The target was tubulin-specific chaperone A.

Target sequence: MDLKRQVKVKTGVVKRLRKELAMYEQEKIQNDKRVEDMKASGADTYDVRQAERVADESAMMIPDCKVRFEAAIVDLQNLTDAEKENEEINGTEEFKLALEALEG

Starting minibinder sequence: SDEKLDEALEKRFKYTAIWQDIIDNGLNKALAKGLPSAGDIRKALSKLSKALTELEEAIDKLSEEEIEKKLNKIAEEIEKYIDKAKEIIAKQ

Predicted complex (target, then binder):
């Protein structure tokens, strides 16, 4: 696989994992609020427990996704650092987008 | 081909956005009601999304043809579960 494609693929991994992590974090916030609202409105105890289980299940996705995201960041950083003086790639749009993805 | 691999990778990014929309528009409410099928779908989509990311992380070890084939197969499974999730939400 050529170097430009490797840069493009690893950039895509960082961008997707950043978005996935944000999605799981927002889902946790929404689920926690739903449980709070149910308790405040006096919802049935069984229904509250089911909502708490849903919140717990979605929250469990965060640690694993964060580990994978951090690994993707390191992998892309290593590639861009290794090639930052390579004039065949350091001026390319792919390289620019990779640096932007690392910034967030 | 290189173009088909690039298309498959871009499709993966679009599935993340579609997934977020589904969660925001009602799957969380179905899950809070304790519907077992909603919970199963949530877990399946999360597992498939993880598998897709792991495939992409291993991309340097696979041929371009193998990557494209695996990405398309995973994408088909994700689309199937997205359709099932939409059916559950529509019945709410």
């Amino acid at each position: 696989m050529d170097l430009k494609r490797q840069v493009k693929v690893k950039t895509g991994v960082v961008k997707r994992l950043r978005k996935e992590l944000a999605m799981y974090e927002q889902e946790k916030i929404q689920n926690d609020k739903r449980v709070e609202d149910m308790k405040a409105s006096g919802a049935d105890t069984y229904d509250v427990r089911q909502a708490e289980r849903v919140a717990d299940e979605s929250a469990m996705m965060i640690p694993d996704c964060k580990v994978r995201f951090e690994a993707a960041i390191v992998d892309l950083q290593n590639l861009t650092d290794a090639e930052k003086e390579n004039e065949e790639i350091n001026g390319t749009e792919e390289f620019k987008l990779a640096l932007e993805a690392l910034e967030g | 081909s290189d173009e088909k691999l690039d298309e498959a990778l871009e499709k993966r990014f679009k599935y993340t956005a579609i997934w977020q929309d589904i969660i925001d528009n009602g799957l969380n409410k179905a899950l809070a009601k304790g519907l077992p099928s909603a919970g199963d779908i949530r877990k399946a989509l999360s597992k498939l999304s993880k598998a897709l990311t792991e495939l992409e992380e291993a991309i340097d070890k696979l041929s371009e043809e193998e990557i494209e084939k695996k990405l398309n197969k995973i994408a088909e499974e994700i689309e199937k579960y997205i359709d099932k999730a939409k059916e559950i939400i529509a019945k709410q």

All structures and binding outcomes described here were predicted, and none was measured experimentally.

## Variant 1: Q20D

Q20D left predicted binding essentially unchanged. Gln20, in the binder's first helix, had rested against target Met23, whereas the shorter, charged aspartate made no consistent contact. That packing therefore appeared to contribute little. The starting sequence remained the working design.

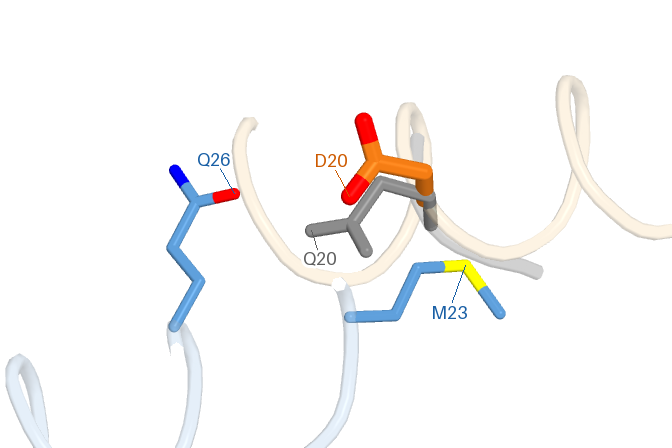
Q20D beside target Met23 and Gln26, with the old side chain in gray, the new one in orange and target residues in blue. Dashes in these pictures mark polar contacts in a single prediction; the text goes by what most predictions agree on, which may be fewer bonds.

## Variant 2: D6Q+Q20Y

D6Q+Q20Y was predicted to weaken binding and was not retained. In the first helix, Asp6 had formed a salt bridge with target Arg5, and Gln20 had touched target Met23. The variant could not be placed reliably, leaving its contacts unknown. Either the lost charge pair or the bulk of tyrosine may have been responsible.

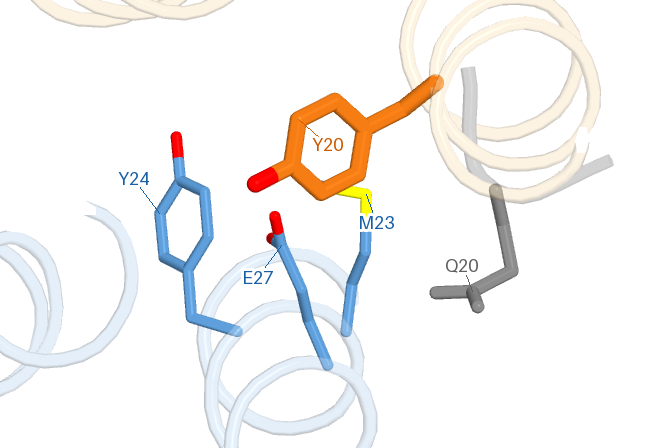
Q20Y, with the variant superimposed on the earlier pose, near target Met23, Tyr24 and Glu27.

## Variant 3: R42L+E56Q+D60T

The second-helix combination R42L+E56Q+D60T came out behind in the prediction. It removed the charges behind two salt bridges, from Arg42 to target Glu27 and from Glu56 to target Arg16, while Asp60 had only grazed target Lys10. No dependable bound arrangement emerged, so reduced charge complementarity was only a plausible explanation. The working design stood.

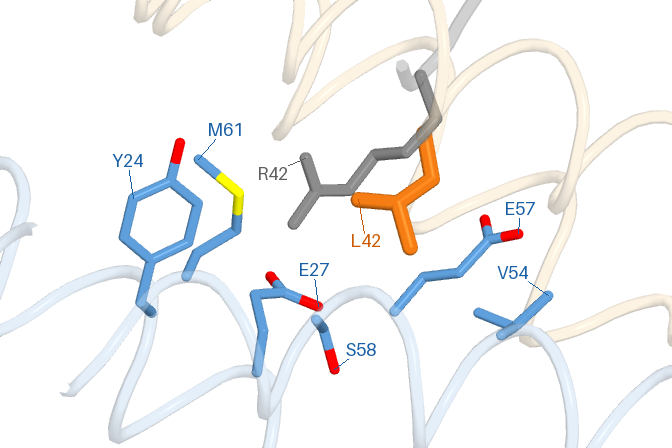
R42L among target Tyr24, Glu27, Val54, Glu57, Ser58 and Met61.

## Variant 4: I23L

With I23L, the prediction stayed about level, and isoleucine was kept. Both side chains packed from the first helix against target Met23, as suits hydrophobic isomers. Elsewhere, binder Arg12 gained a hydrogen bond to the backbone of target Gly12, and binder Asp2 approached the like-charged target Asp2, with no evident net effect.

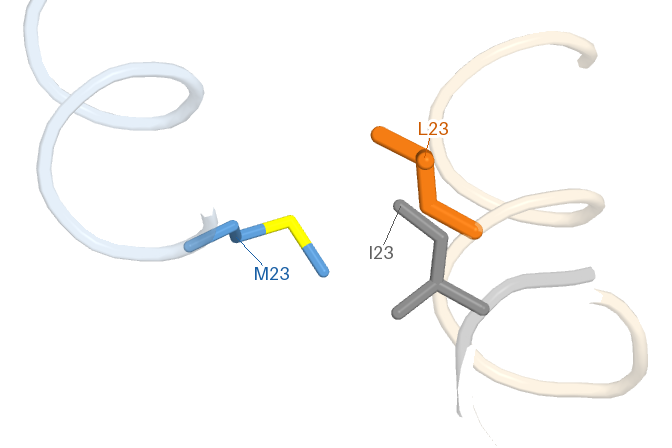
I23L beside target Met23, with the earlier binder superimposed on the new pose.

## Variant 5: R12E+K50F

R12E+K50F was predicted to strengthen binding and became the working design. In the first helix, Arg12 had scarcely reached target Arg16, but Glu12 formed a salt bridge with it. In the second, Phe50 packed against target Arg68 as lysine had, without bringing positive charges together. Binder Glu54 also gained a salt bridge to that arginine, and Glu56 reached target Val9. Both mutations plausibly improved the electrostatics, although their contributions were not separated.

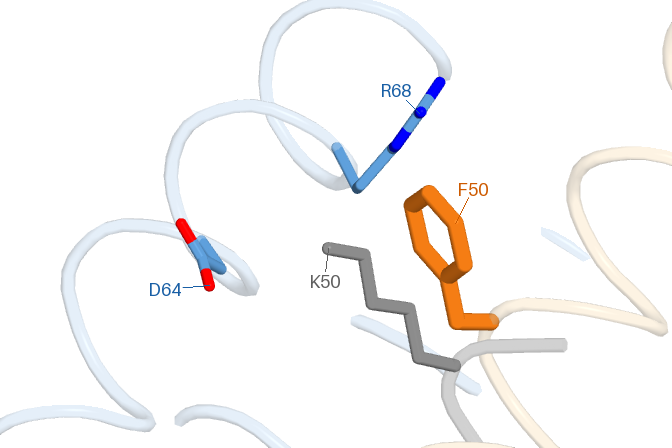
K50F next to target Asp64 and Arg68.

## Variant 6: R42L+T53I

R42L+T53I gave a poorer predicted binder and was set aside. In the second helix, Arg42 had packed against target Tyr24 and paired with target Glu27, while Thr53 had hydrogen-bonded to target Arg16. Hydrocarbon side chains can supply neither polar interaction, which may explain the result, but the modelled placement was too uncertain to reveal new contacts.

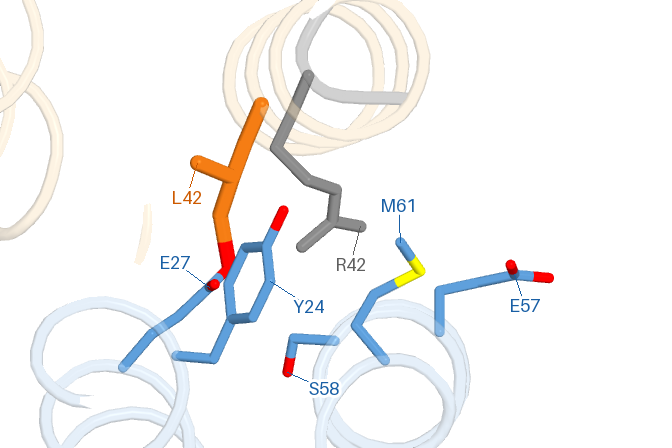
R42L with target Tyr24, Glu27, Glu57, Ser58 and Met61.

## Variant 7: L27F+F50K+D60L

L27F+F50K+D60L came out far ahead in the prediction, and all three mutations were carried forward. Leu27 had lacked a consistent partner, whereas the larger Phe27 reached from the first helix to target Met23 and Glu27. On the second helix, Asp60 had only brushed target Met1 and Gln6, but Leu60 packed against both, along with Val9 and Lys10. The restored Lys50 did not keep phenylalanine's contact with target Arg68.

Binder Trp19 gained packing against target Arg16 and Lys19, and Ile23 against the latter. Binder Leu9 left target Val9, while Glu10 and Glu12 lost their salt bridges to target Lys8 and Arg16, respectively. Broader nonpolar packing probably outweighed these losses, though no single mutation could be credited.

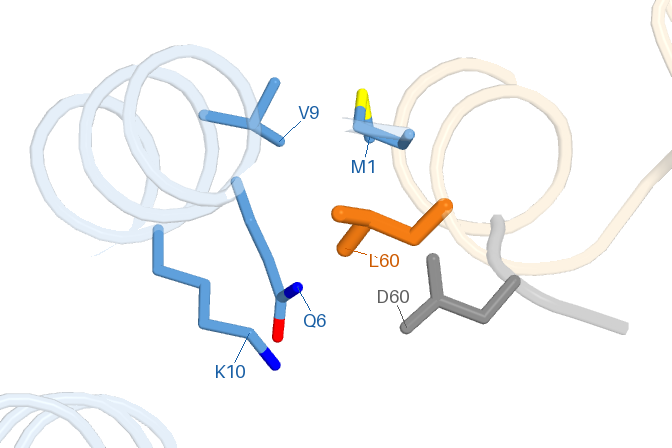
D60L among target Met1, Gln6, Val9 and Lys10.

## Variant 8: L60M

L60M was predicted to destabilize the complex severely, so leucine stayed. Of Leu60's target partners, Met1, Gln6, Val9 and Lys10, methionine kept only Gln6. The binder shifted, and although its Ile59 reached target Val9, Trp19 lost its packing against target Arg16, Lys19 and Glu20. Since both residues are hydrophobic, leucine's branched shape seemed to matter.

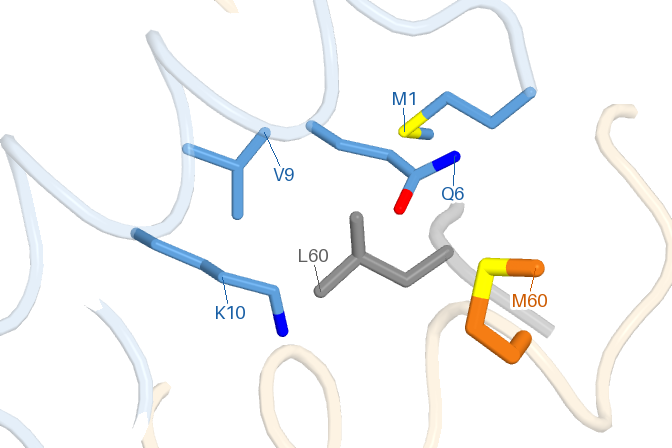
L60M with target Met1, Gln6, Val9 and Lys10.

## Variant 9: W19Y+S46N

W19Y+S46N made little difference to predicted binding and was not adopted. Tyr19 preserved tryptophan's packing against target Arg16 and Glu20, lost target Lys19, and added a hydrogen bond to Glu20. In the second helix, Asn46 packed against and hydrogen-bonded to target Tyr24, which serine had only skimmed. The added hydrogen bonds brought no net advantage, perhaps because polar groups must give up water to form them.

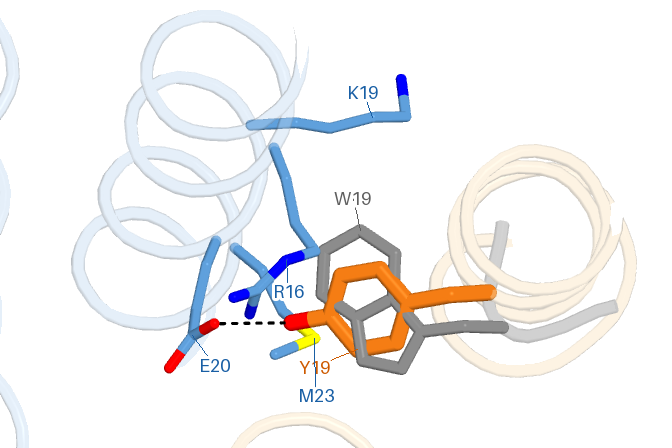
W19Y alongside target Arg16, Lys19, Glu20 and Met23.

## Variant 10: E56H

E56H was roughly neutral in the prediction, leaving the working design unchanged. Histidine maintained glutamate's packing against target Val9 and Val13 but lost the salt bridge to target Arg16. Binder Leu5 and Leu60 also parted from target Met1. In this setting, the charge pair appeared dispensable.

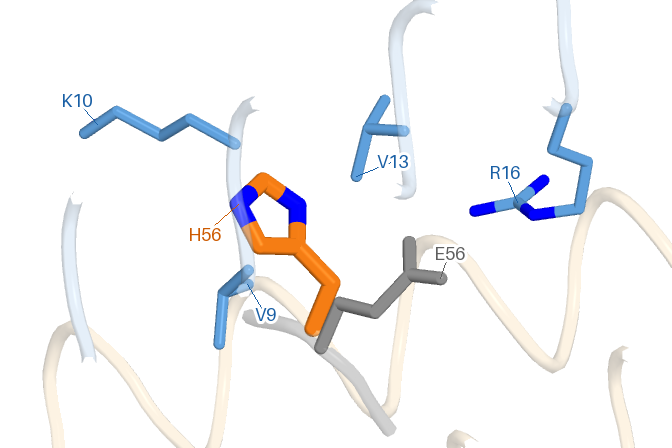
E56H near target Val9, Lys10, Val13 and Arg16.

## Variant 11: Q20N+S49P+E56F

Q20N+S49P+E56F produced a far poorer predicted binder and was discarded. Ser49, in the second helix, had hydrogen-bonded to target Arg16 and Glu20, including a backbone hydrogen bond with the arginine. Proline merely rested against Glu20. Asn20 retained contact with target Lys19, and Phe56 spread across target Val9, Gly12, Val13 and Arg16, while binder Glu12 took over the salt bridge to Arg16. Proline lacks a hydroxyl and tends to distort helices, making it a likely but unisolated cause.

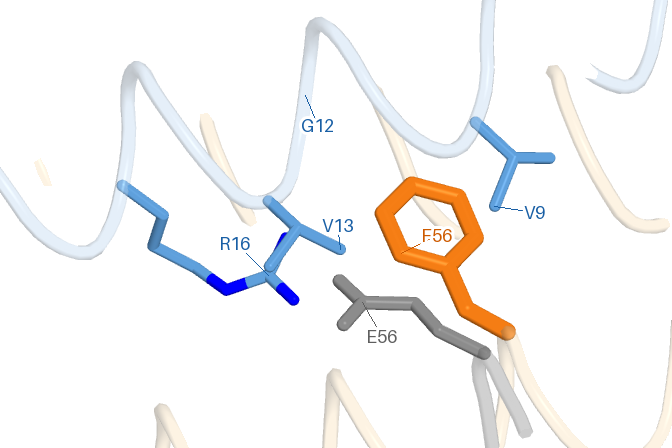
E56F with target Val9, Gly12, Val13 and Arg16.

## Variant 12: D2W+L52Q

D2W+L52Q was predicted to weaken binding, and neither mutation was kept. Position 2, in the binder's N-terminal loop, exchanged a marginal contact with target Arg5 for one with target Met1. In the second helix, Gln52 packed against target Arg16 as leucine had. These contacts did not explain the decline.

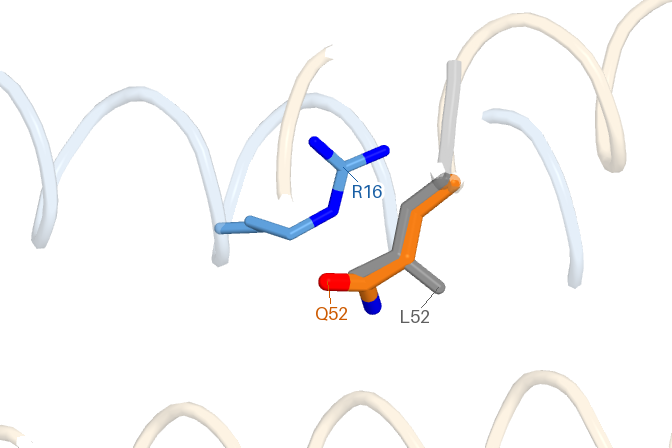
L52Q beside target Arg16.

## Variant 13: F27I+L52V+L60Q

F27I+L52V+L60Q fell far behind the working design in the prediction. The smaller Ile27 held target Met23 but lost Glu27, while Val52 still touched target Arg16. Gln60 kept target Met1 and hydrogen-bonded to Lys10, giving up leucine's packing against Gln6, Val9 and Lys10. Binder Leu5 and Leu31 also lost target Arg5 and Gln26, respectively. Thinner packing at both ends of the interface probably accounted for the loss.

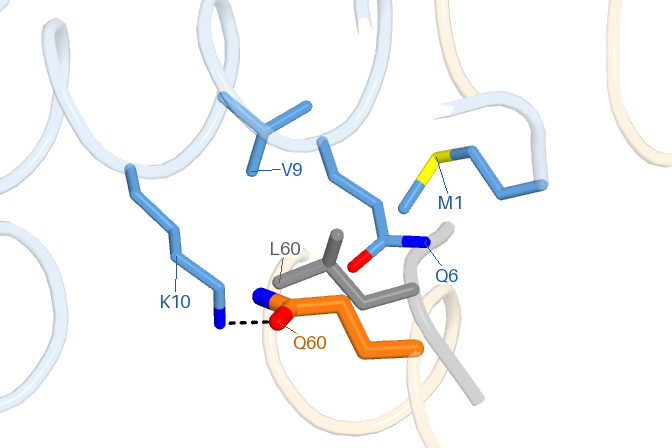
L60Q among target Met1, Gln6, Val9 and Lys10.

## Variant 14: E12R

The reversion E12R was predicted to stabilize the complex and entered the working design. Glu12 no longer had a consistent partner, whereas the longer arginine lay against target Gly12 and hydrogen-bonded to its backbone. Glycine leaves the main chain accessible, and this contact apparently outweighed the nearby positive charge of target Arg16. Binder Ile59 gained target Arg5, while Leu5, Ile59 and Leu60 all left target Met1.

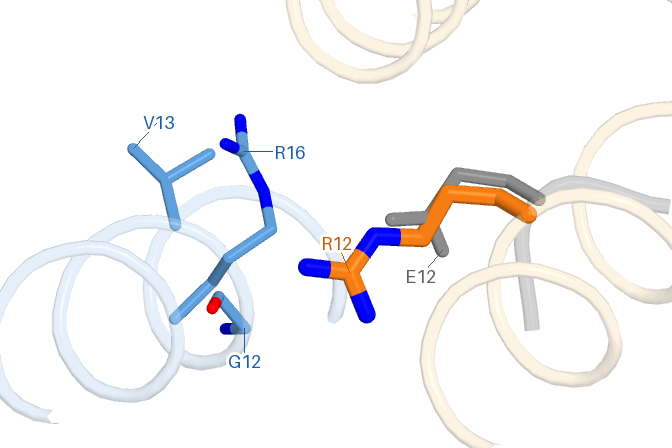
E12R near target Gly12, Val13 and Arg16.

## Variant 15: G34Q+L45I

G34Q+L45I was a poorer predicted binder and was dropped. Gln34, in the loop after the first helix, added contact with target Arg34, and Ile45, in the second helix, preserved packing against target Met23. Binder Ile59 regained target Met1, but Phe13 lost target Lys8, Arg42 lost target Met61, and Ser46 lost its hydrogen bond to target Tyr24. Replacing a flexible glycine or introducing β-branching into the helix may have disturbed the fit.

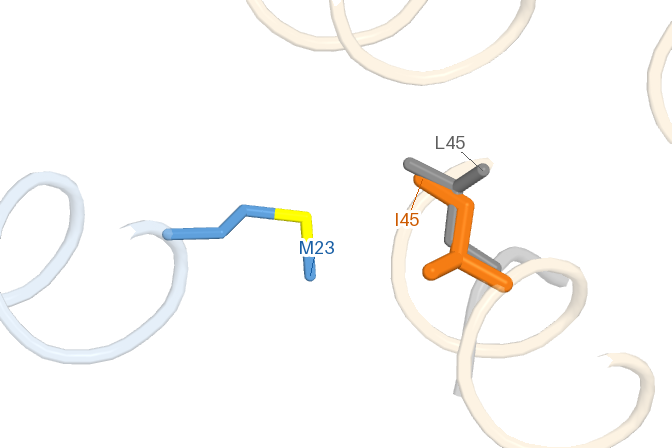
L45I next to target Met23.

## Variant 16: S49Q

S49Q was predicted to weaken binding greatly, so serine was retained. Its hydrogen bonds to target Arg16 and Glu20 disappeared, and glutamine made only glancing contact with target Glu20 and Tyr24. The binder moved, gaining contacts such as a salt bridge from Asp6 to target Lys8, but separating Arg12 from target Gly12 and Phe13 from Lys8. Although polar, glutamine was probably too long for this site.

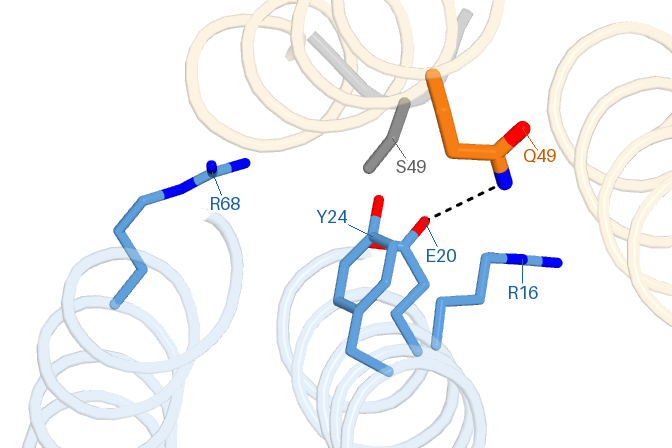
S49Q with target Arg16, Glu20, Tyr24 and Arg68.

## Variant 17: K43G

After K43G, predicted binding was about the same, and the mutation was not carried forward. Glycine removed the salt bridge between Lys43, in the second helix, and target Glu57 without supplying another contact. This charge pair thus seemed to add little, as is common when water competes for charged groups.

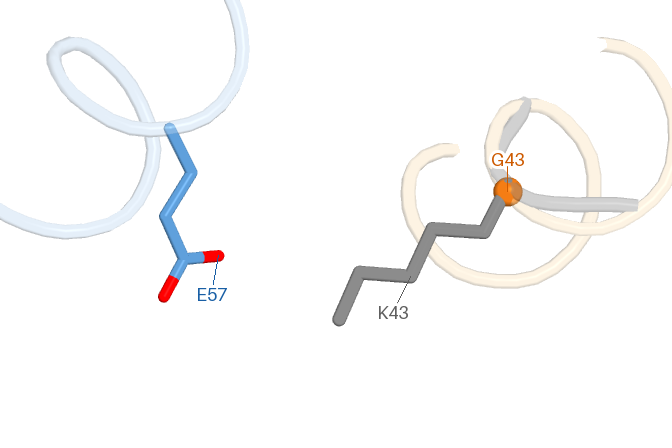
K43G opposite target Glu57.

## Variant 18: L31T+G34Y

L31T+G34Y was predicted to destabilize the complex markedly and was rejected. Leu31, late in the first helix, had packed against target Gln26, Glu27 and Gln30. Neither the smaller threonine nor the loop tyrosine made a lasting contact. The binder shifted, with Leu45 losing target Met23 and Ser46 its hydrogen bond to target Tyr24. Lost leucine packing, altered loop geometry or both could have been responsible.

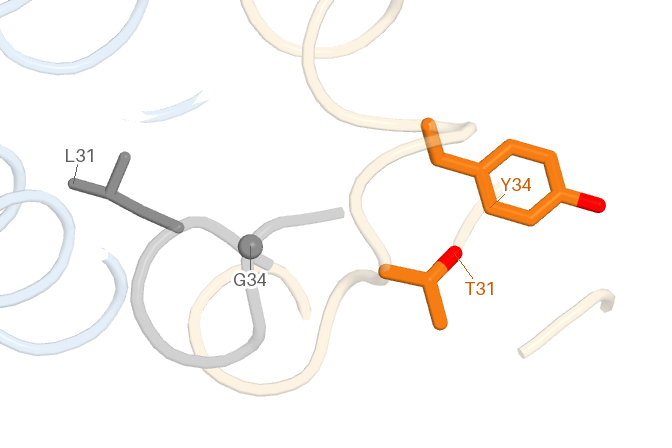
L31T+G34Y, with the earlier binder superimposed on the new pose and no target residue near enough to be drawn.

## The final design and the target's preferences

The best design overall was variant 14, a far better predicted binder than the starting sequence. Because positions 12 and 50 had reverted, it differed from the start only by L27F+D60L.

Final sequence: SDEKLDEALEKRFKYTAIWQDIIDNGFNKALAKGLPSAGDIRKALSKLSKALTELEEAILKLSEEEIEKKLNKIAEEIEKYIDKAKEIIAKQ

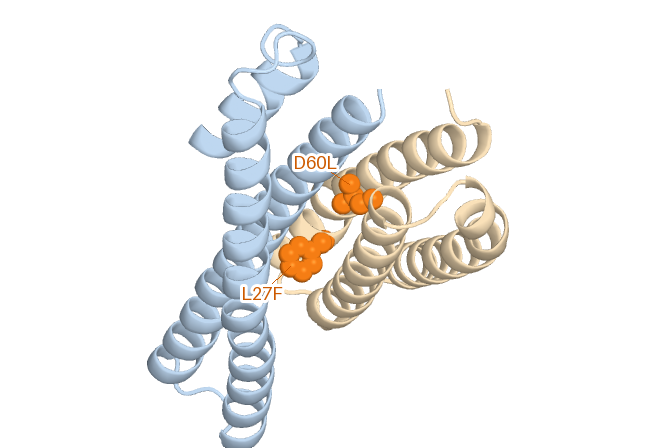
The final complex, with the target in pale blue, the binder in pale orange and the side chains changed by L27F+D60L as orange spheres.

The predictions favored nonpolar packing at both ends of the interface. At one end, binder Leu60 lay against target Gln6, Val9 and Lys10, where even methionine was a poor substitute. At the other, the aromatic Phe27 and aliphatic Leu31 covered target Met23, Gln26, Glu27 and Gln30. Between them, the favored binder carried a small hydrogen-bonding serine at 49 and an aromatic residue at 19, both facing target Arg16 and Glu20. With Phe27 and Leu60 present, arginine was preferred to glutamate at 12, where it reached the backbone of target Gly12.

Individual salt bridges from binder Lys43 and Glu56 appeared dispensable, whereas both variants lacking Arg42, the partner of target Glu27, came out behind, albeit with other mutations present. The predictions argued most directly against glutamine at 49 and methionine at 60. On the less specific evidence of combined mutations, they also disfavored proline at 49, smaller side chains at 27 and 31, and replacement of the binder's loop residue Gly34.